We start with a 72-residue minibinder modelled against UhpA, a transcriptional regulatory protein from Escherichia coli.

The target: MITVALIDDHLIVRSGFAQLLGLEPDLQVVAEFGSGREALAGLPGRGVQVCICDISMPDISGLELLSQLPKGMATIMLSVHDSPALVEQALNAGARGFLSKRCSPDELIAAVHTVATGGCYLTPDIAIKLASGRQDPLTKRERQVAEKLAQGMAVKEIAAELGLSPKTVHVHRANLMEKLGVSNDVELARRMFDGW

The starting design: MLERIRRPIVGFGRLHRRLMGELAAAGSRARAAELAMLADQAAFFYDFFSEHLVAQQPRNRARARRGLPPRQ

The two are predicted to dock like this:
Amino acid sequence: MITVALIDDHLIVRSGFAQLLGLEPDLQVVAEFGSGREALAGLPGRGVQVCICDISMPDISGLELLSQLPKGMATIMLSVHDSPALVEQALNAGARGFLSKRCSPDELIAAVHTVATGGCYLTPDIAIKLASGRQDPLTKRERQVAEKLAQGMAVKEIAAELGLSPKTVHVHRANLMEKLGVSNDVELARRMFDGW
Amino acid sequence: MLERIRRPIVGFGRLHRRLMGELAAAGSRARAAELAMLADQAAFFYDFFSEHLVAQQPRNRARARRGLPPRQ
């Protein structure tokens, strides 16, 4: 039996998720709170395993609340917004999951099980966006230069192909190497083939 | 068990209709955005419980055991 708390300032959202989760035989919603302050007062000592918490609350945002919640409880953030920056903020603040308020019921149930066992849950779409952003620190020009360097092209050849001066290509090479933490073209090629 | 599925259908259906009426009369963009979000959530829960009820019909439970999609 996985014990769950819901924190959301909208009764509609809270009631709907409580009823949805209540259909699952191995989940039990044991607490509901309409504000961050109510949650801080009511959660200590209850032994709740999973907290599902809205980000956008008027008194305390869900992100601020994360630092004040009882330790040992896994928190899933809910939001109508799922930008990569917001997701990263939530994970850095200690959230173990992030979902849209329009997530499928199956995704919410899977997230509860995953975080209850010590895992982290993101929907596949969010996970792909986050991985792509973390893996591509390069500008468009820097990527073009990096790809051709990894193919073994000389700077002069790259400059001619891209319509740039060799000096400009050297600037792009220096910048991309610093960004990727590599020192030479061999390291660059290896980094790019291993999944940048 | 069926009542735990049917009751939300009725409740969220009524709620959705009410919220759509309030949205049409909303006096500000912020209020309209909040009402639209809530109406979307009510519709989401209405659809979920409605689909779950269909899946619980005896012929659809038999179809699921055979790996077939539900019929209305």

On the binder's first helix, R4, P8, F12, L15 and L19 follow the target helix from I12 to G22. Its second helix lays F45, F48, F49 and H52 over the patch around target F17, L20, L23 and P105, while binder E34 hydrogen-bonds to target H10.

All structures and effects here come from computation, not experiment. We compare each mutant with the best design so far, the reference.

## Mutant 1

If E34L+L38Q+A64R is applied, predicted binding drops sharply. Binder E34 and L38 originally meet target H10, with L38 also against I12, while A64 has no steady partner. The mutant cannot be placed reliably, so contacts cannot identify a culprit.

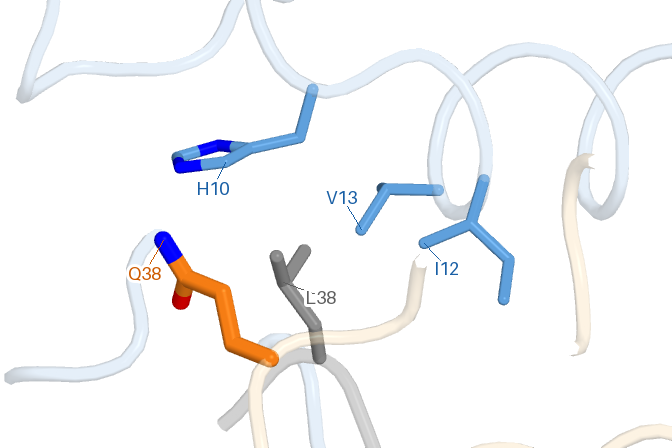
L38Q near target H10, I12 and V13, with the old side chain gray, the new orange and target residues blue. Throughout, dashed lines are the polar contacts of just the one model drawn; a bond that most other predictions lack is treated as absent in the text.

## Mutant 2

Next comes G13A+H16Y+D40E, and the predicted outcome is a steep decline. None of these binder positions steadily touches the target beforehand, yet no convincing arrangement emerges. The contacts leave this unexplained.

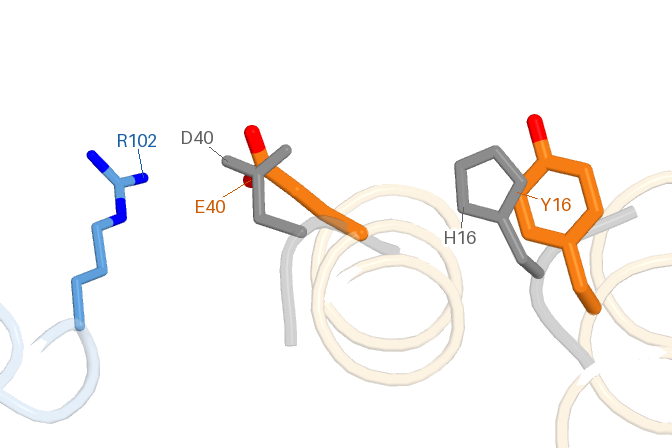
D40E and H16Y, with target R102.

## Mutant 3

We check E34Q+F49L in silico, and it looks like a large upgrade. Position 34 loses its hydrogen bond to target H10, and position 49 keeps target L20 but releases Q19 and L23. The binder shifts, and its D40 forms a salt bridge with target R102. That reseating may explain the gain, though neither mutation is isolated. This becomes the reference.

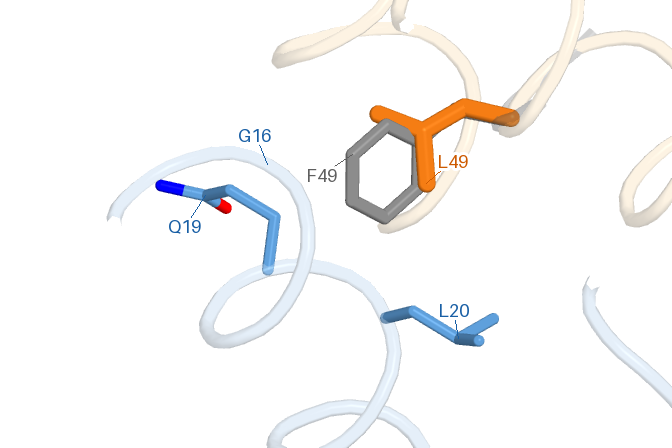
F49L by target G16, Q19 and L20, with the old binder overlaid on the new pose.

## Mutant 4

The P8R+L38Q mutant is predicted to bind much like the reference. Binder R8 still rests on target Q19, and binder Q38 on target I12, suggesting that both positions accept polar side chains. We keep neither mutation.

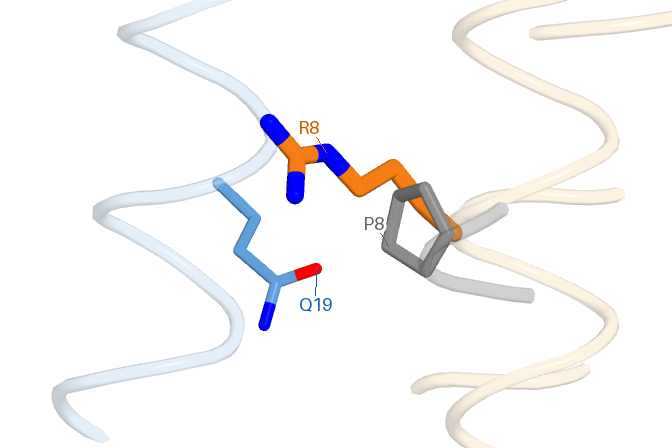
P8R beside target Q19.

## Mutant 5

Here we examine L38Q+F48M, and modelled binding is diminished. Binder Q38 stays against target I12. The methionine retains target L20 and P105 but misses F17 and S104, which the broader ring reaches. The bridge to target R102 also disappears, and either loss could contribute.

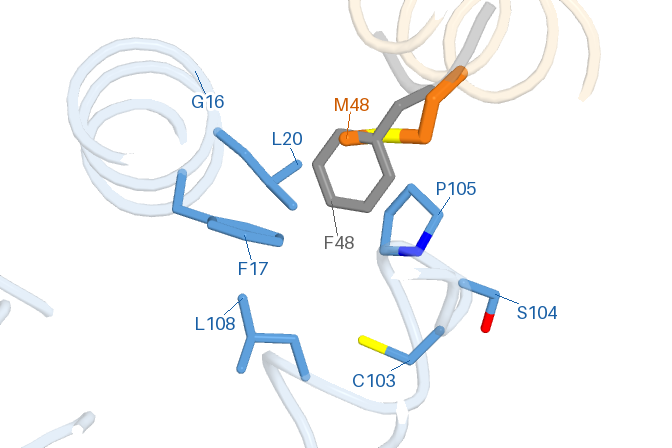
F48M among target F17, L20, S104 and P105.

## Mutant 6

Computed binding for L38Q+L49F+H52Y seems slightly stronger than for the reference. Binder Y52 keeps histidine's contacts with target L20 and P105, adds L23 and I109, and hydrogen-bonds to E24. Tyrosine plausibly suits a greasy patch with an acidic rim. The restored binder F49 adds target G16 and Q19, while binder Q38 holds target I12. All three mutations carry forward.

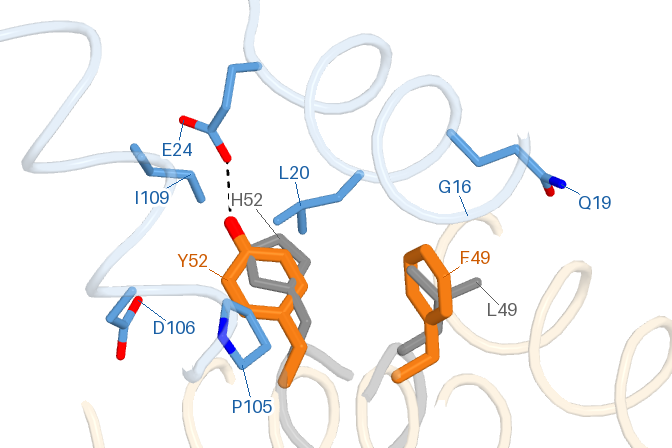
H52Y and L49F, with target Q19, L20, E24, P105 and I109.

## Mutant 7

If we apply F12N+E51V+Q56Y, binding is expected to fall a long way. Binder F12 covers target I12 and G16, whereas asparagine only grazes I12. Binder V51 hardly reaches target P105, and binder Y56 finds no steady partner. Glycine leaves room for a ring to lie against a helix, so losing F12 is a plausible cause.

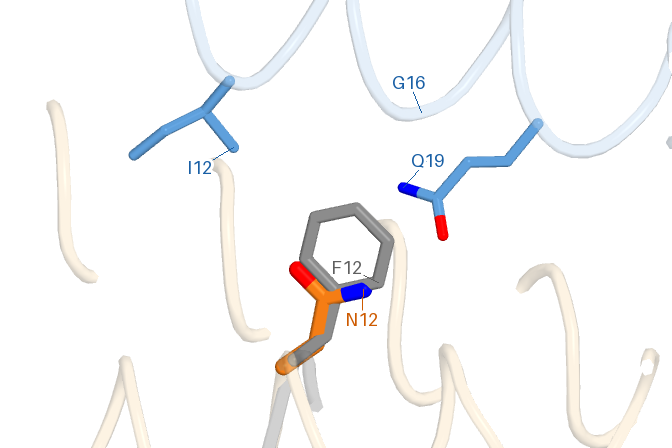
F12N opposite target I12, G16 and Q19.

## Mutant 8

We make P8R+Q34E+Q56E, and the predicted outcome is essentially no change. Binder R8 reaches target Q19 and L23, but neither glutamate engages. The bridge to target R102 returns while binder R4 loses its hydrogen bond to target G22, perhaps an even trade. The reference stands.

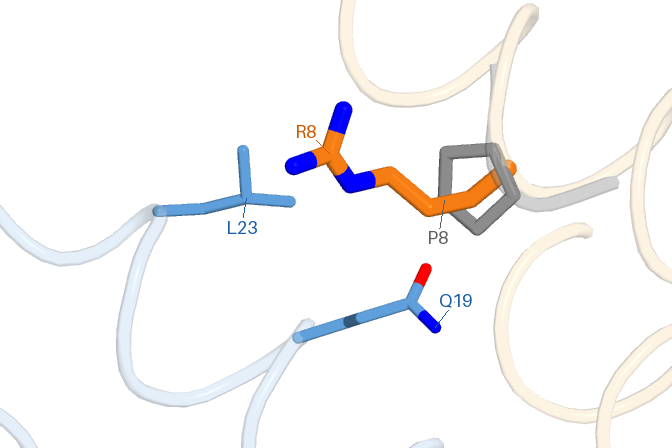
P8R with target Q19 and L23.

## Mutant 9

Checked in silico, P8S+Q56N looks like a wash. Serine hydrogen-bonds to target Q19, which proline only brushes, and position 56 loses its faint touch on target D106. An exposed hydrogen bond may earn little because water competes for it.

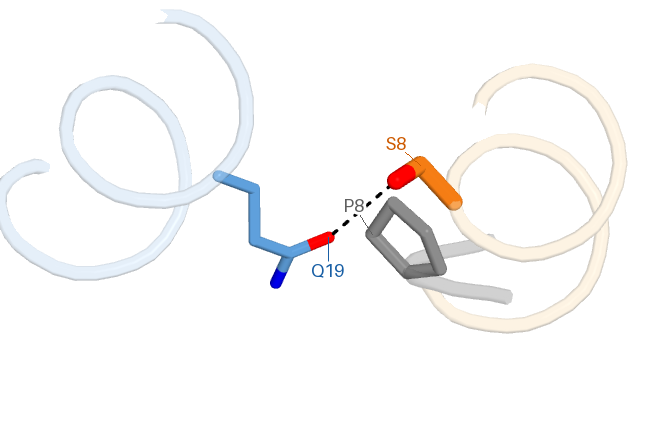
P8S next to target Q19.

## Mutant 10

The P8I+F48M+Y52H mutant is about equal to the reference in predicted binding. Binder H52 keeps only target P105, and binder M48 gives up target F17 and S104. Binder I8 now leans on target Q19 and L23, which might compensate. Nothing carries forward.

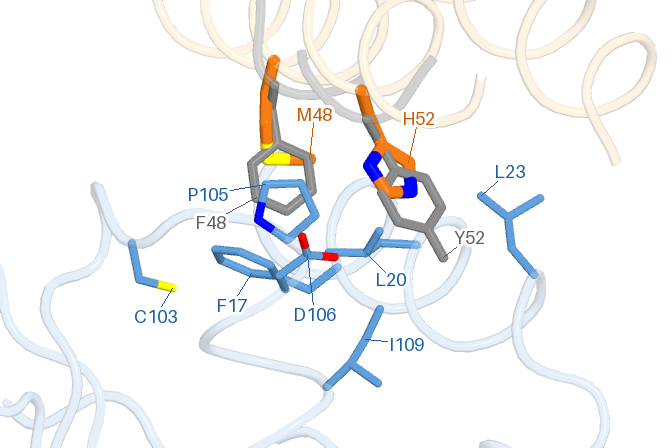
Y52H and F48M around target F17, L20, L23, P105 and I109.

## Mutant 11

Now we examine R4M+F12Q+L15I, and computed binding is greatly diminished. In the reference, binder R4 hydrogen-bonds to the backbone of target G22, while binder F12 and L15 cover target I12. The mutant has no trustworthy placement. A polar replacement for F12 is again suspect, though not isolated.

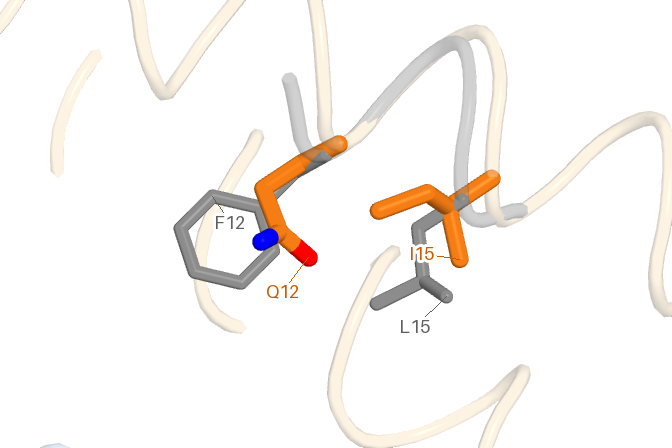
F12Q and L15I, with the old binder superimposed on the new pose.

## Mutant 12

Predicted binding for P8R+P58A+N60D seems slightly stronger than for the reference. Binder R8 lies along target Q19 and hydrogen-bonds to it. Positions 58 and 60 make no steady contact, but the intervening R59 gains a salt bridge to target D106, and binder D40 regains target R102. Since earlier mutants containing P8R come out level, the other mutations may help by repositioning R59. This is our new reference.

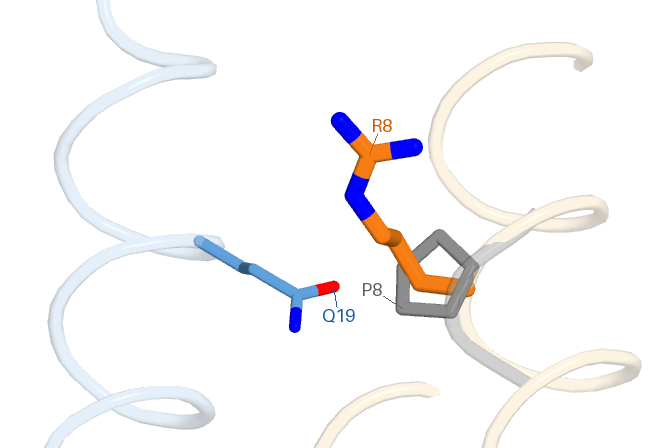
P8R alongside target Q19.

## Mutant 13

If F48W+R59K is applied, modelled binding stays flat. Tryptophan adds target L108 and a hydrogen bond to the C103 backbone, while lysine preserves the bridge to target D106. Possibly offsetting this, binder D40 loses target R102 and binder Y52 loses target L23.

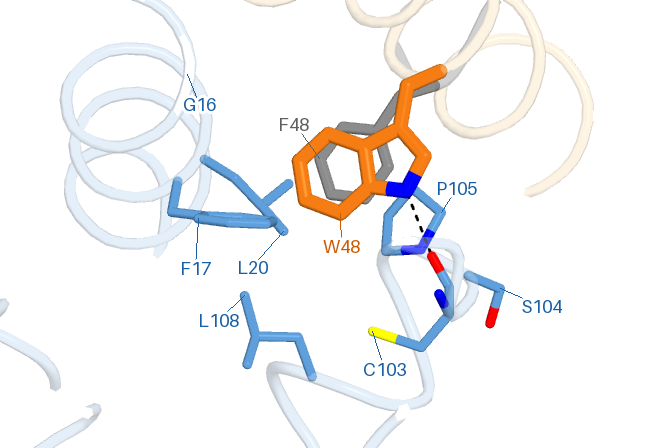
F48W amid target F17, L20, C103, P105 and L108.

## Mutant 14

The next change is R4L+Y52N+R59Y, and the predicted outcome is a severe decline. It replaces the side chains that bond to target G22, E24 and D106, including the ring over L20 and P105. With no dependable model of the complex, we cannot apportion the damage.

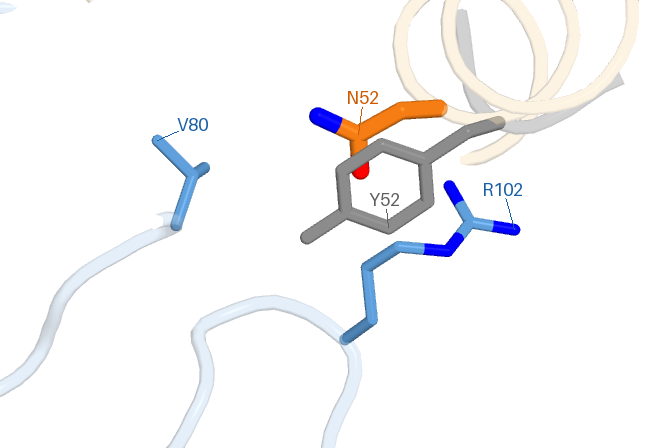
Y52N with target V80 and R102, the old binder overlaid on the new pose.

## Mutant 15

We check Q41E+F48M computationally, and it looks like a downgrade. Binder E41 keeps target I12 and V13 and gains a hydrogen bond to H10, while binder M48 trades target S104 for C103. The hydrogen bond to target Q19 and the bridge to R102 disappear. Placing a charge against hydrophobic residues may cost more than the new bond repays.

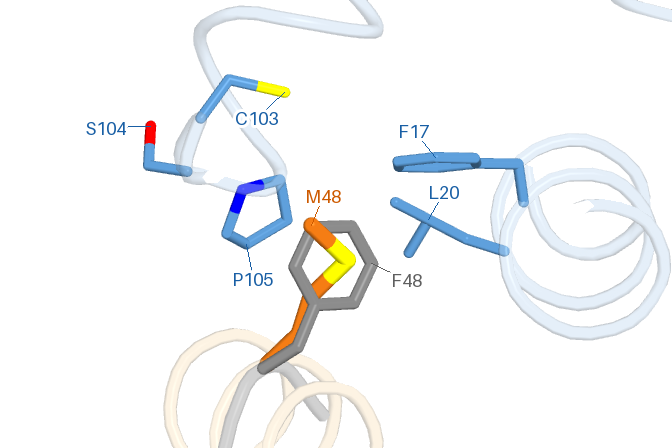
F48M beside target F17, L20, C103 and P105.

## Mutant 16

The F48M+A58R+D60E mutant is expected to bind about as well as the reference. Methionine holds target L20 and P105 without F17 and S104, and positions 58 and 60 remain unengaged. Position 48 can apparently do without a ring here.

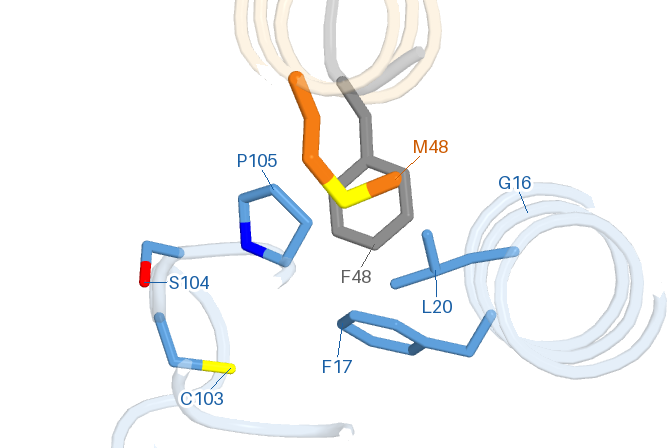
F48M with target F17, L20, S104 and P105.

## Mutant 17

Here we examine Q34E+F48M+A64R, and predicted binding is essentially unaffected. Methionine again keeps just target L20 and P105, and positions 34 and 64 have no lasting partners. With A64R and L38Q both tolerated, suspicion for mutant 1 falls on E34L, although the backgrounds differ.

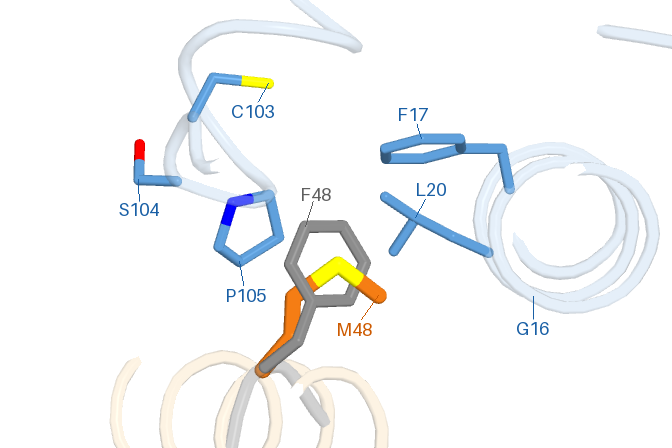
F48M facing target F17, L20 and P105.

## Mutant 18

Modelled binding for D40F+Q41W+F49V seems far weaker than for the reference. Binder F40 cannot form the salt bridge to target R102, and the short V49 scarcely reaches target L20 and L23. Binder W41 keeps target I12 and V13 and adds K101. Lost charge pairing and thinner packing could both contribute.

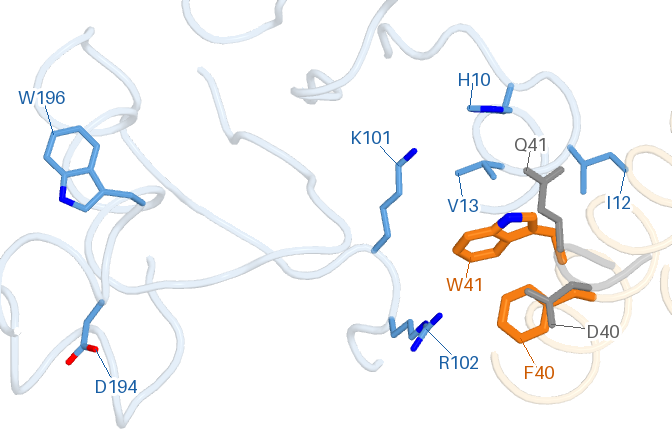
Q41W and D40F near target I12, V13, K101 and R102.

## What the target wants

The best design overall is mutant 12, predicted to bind far better than the start. It carries P8R+E34Q+L38Q+H52Y+P58A+N60D, with position 49 back to phenylalanine.

Its sequence: MLERIRRRIVGFGRLHRRLMGELAAAGSRARAAQLAMQADQAAFFYDFFSEYLVAQQARDRARARRGLPPRQ

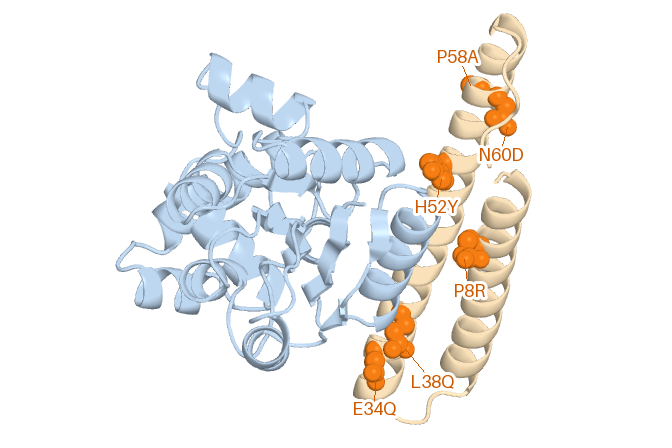
The final complex, with the target pale blue, the binder pale orange and side chains that differ from the start as orange spheres.

The predictions favor a hydrophobic core, with binder F12 over target G16, and binder F45, F48, F49 and Y52 spanning target F17, L20, L23 and P105. Position 48 accepts tryptophan, and methionine in some combinations. Leucine can serve at 49, and histidine at 52.

Around that core, they favor complementary polar side chains: binder R4 to the backbone of target G22, binder D40 to target R102, and arginine or lysine at binder 59 to target D106. Binder position 8 is permissive.

They disfavor combinations that make binder position 12 polar, remove R4, put glutamate or tryptophan at 41, or shrink 49 to valine or 52 to asparagine. Each warning is an inference from mutations made together, and even positions without steady target contacts, such as binder G13 and H16, cannot be assumed free to change.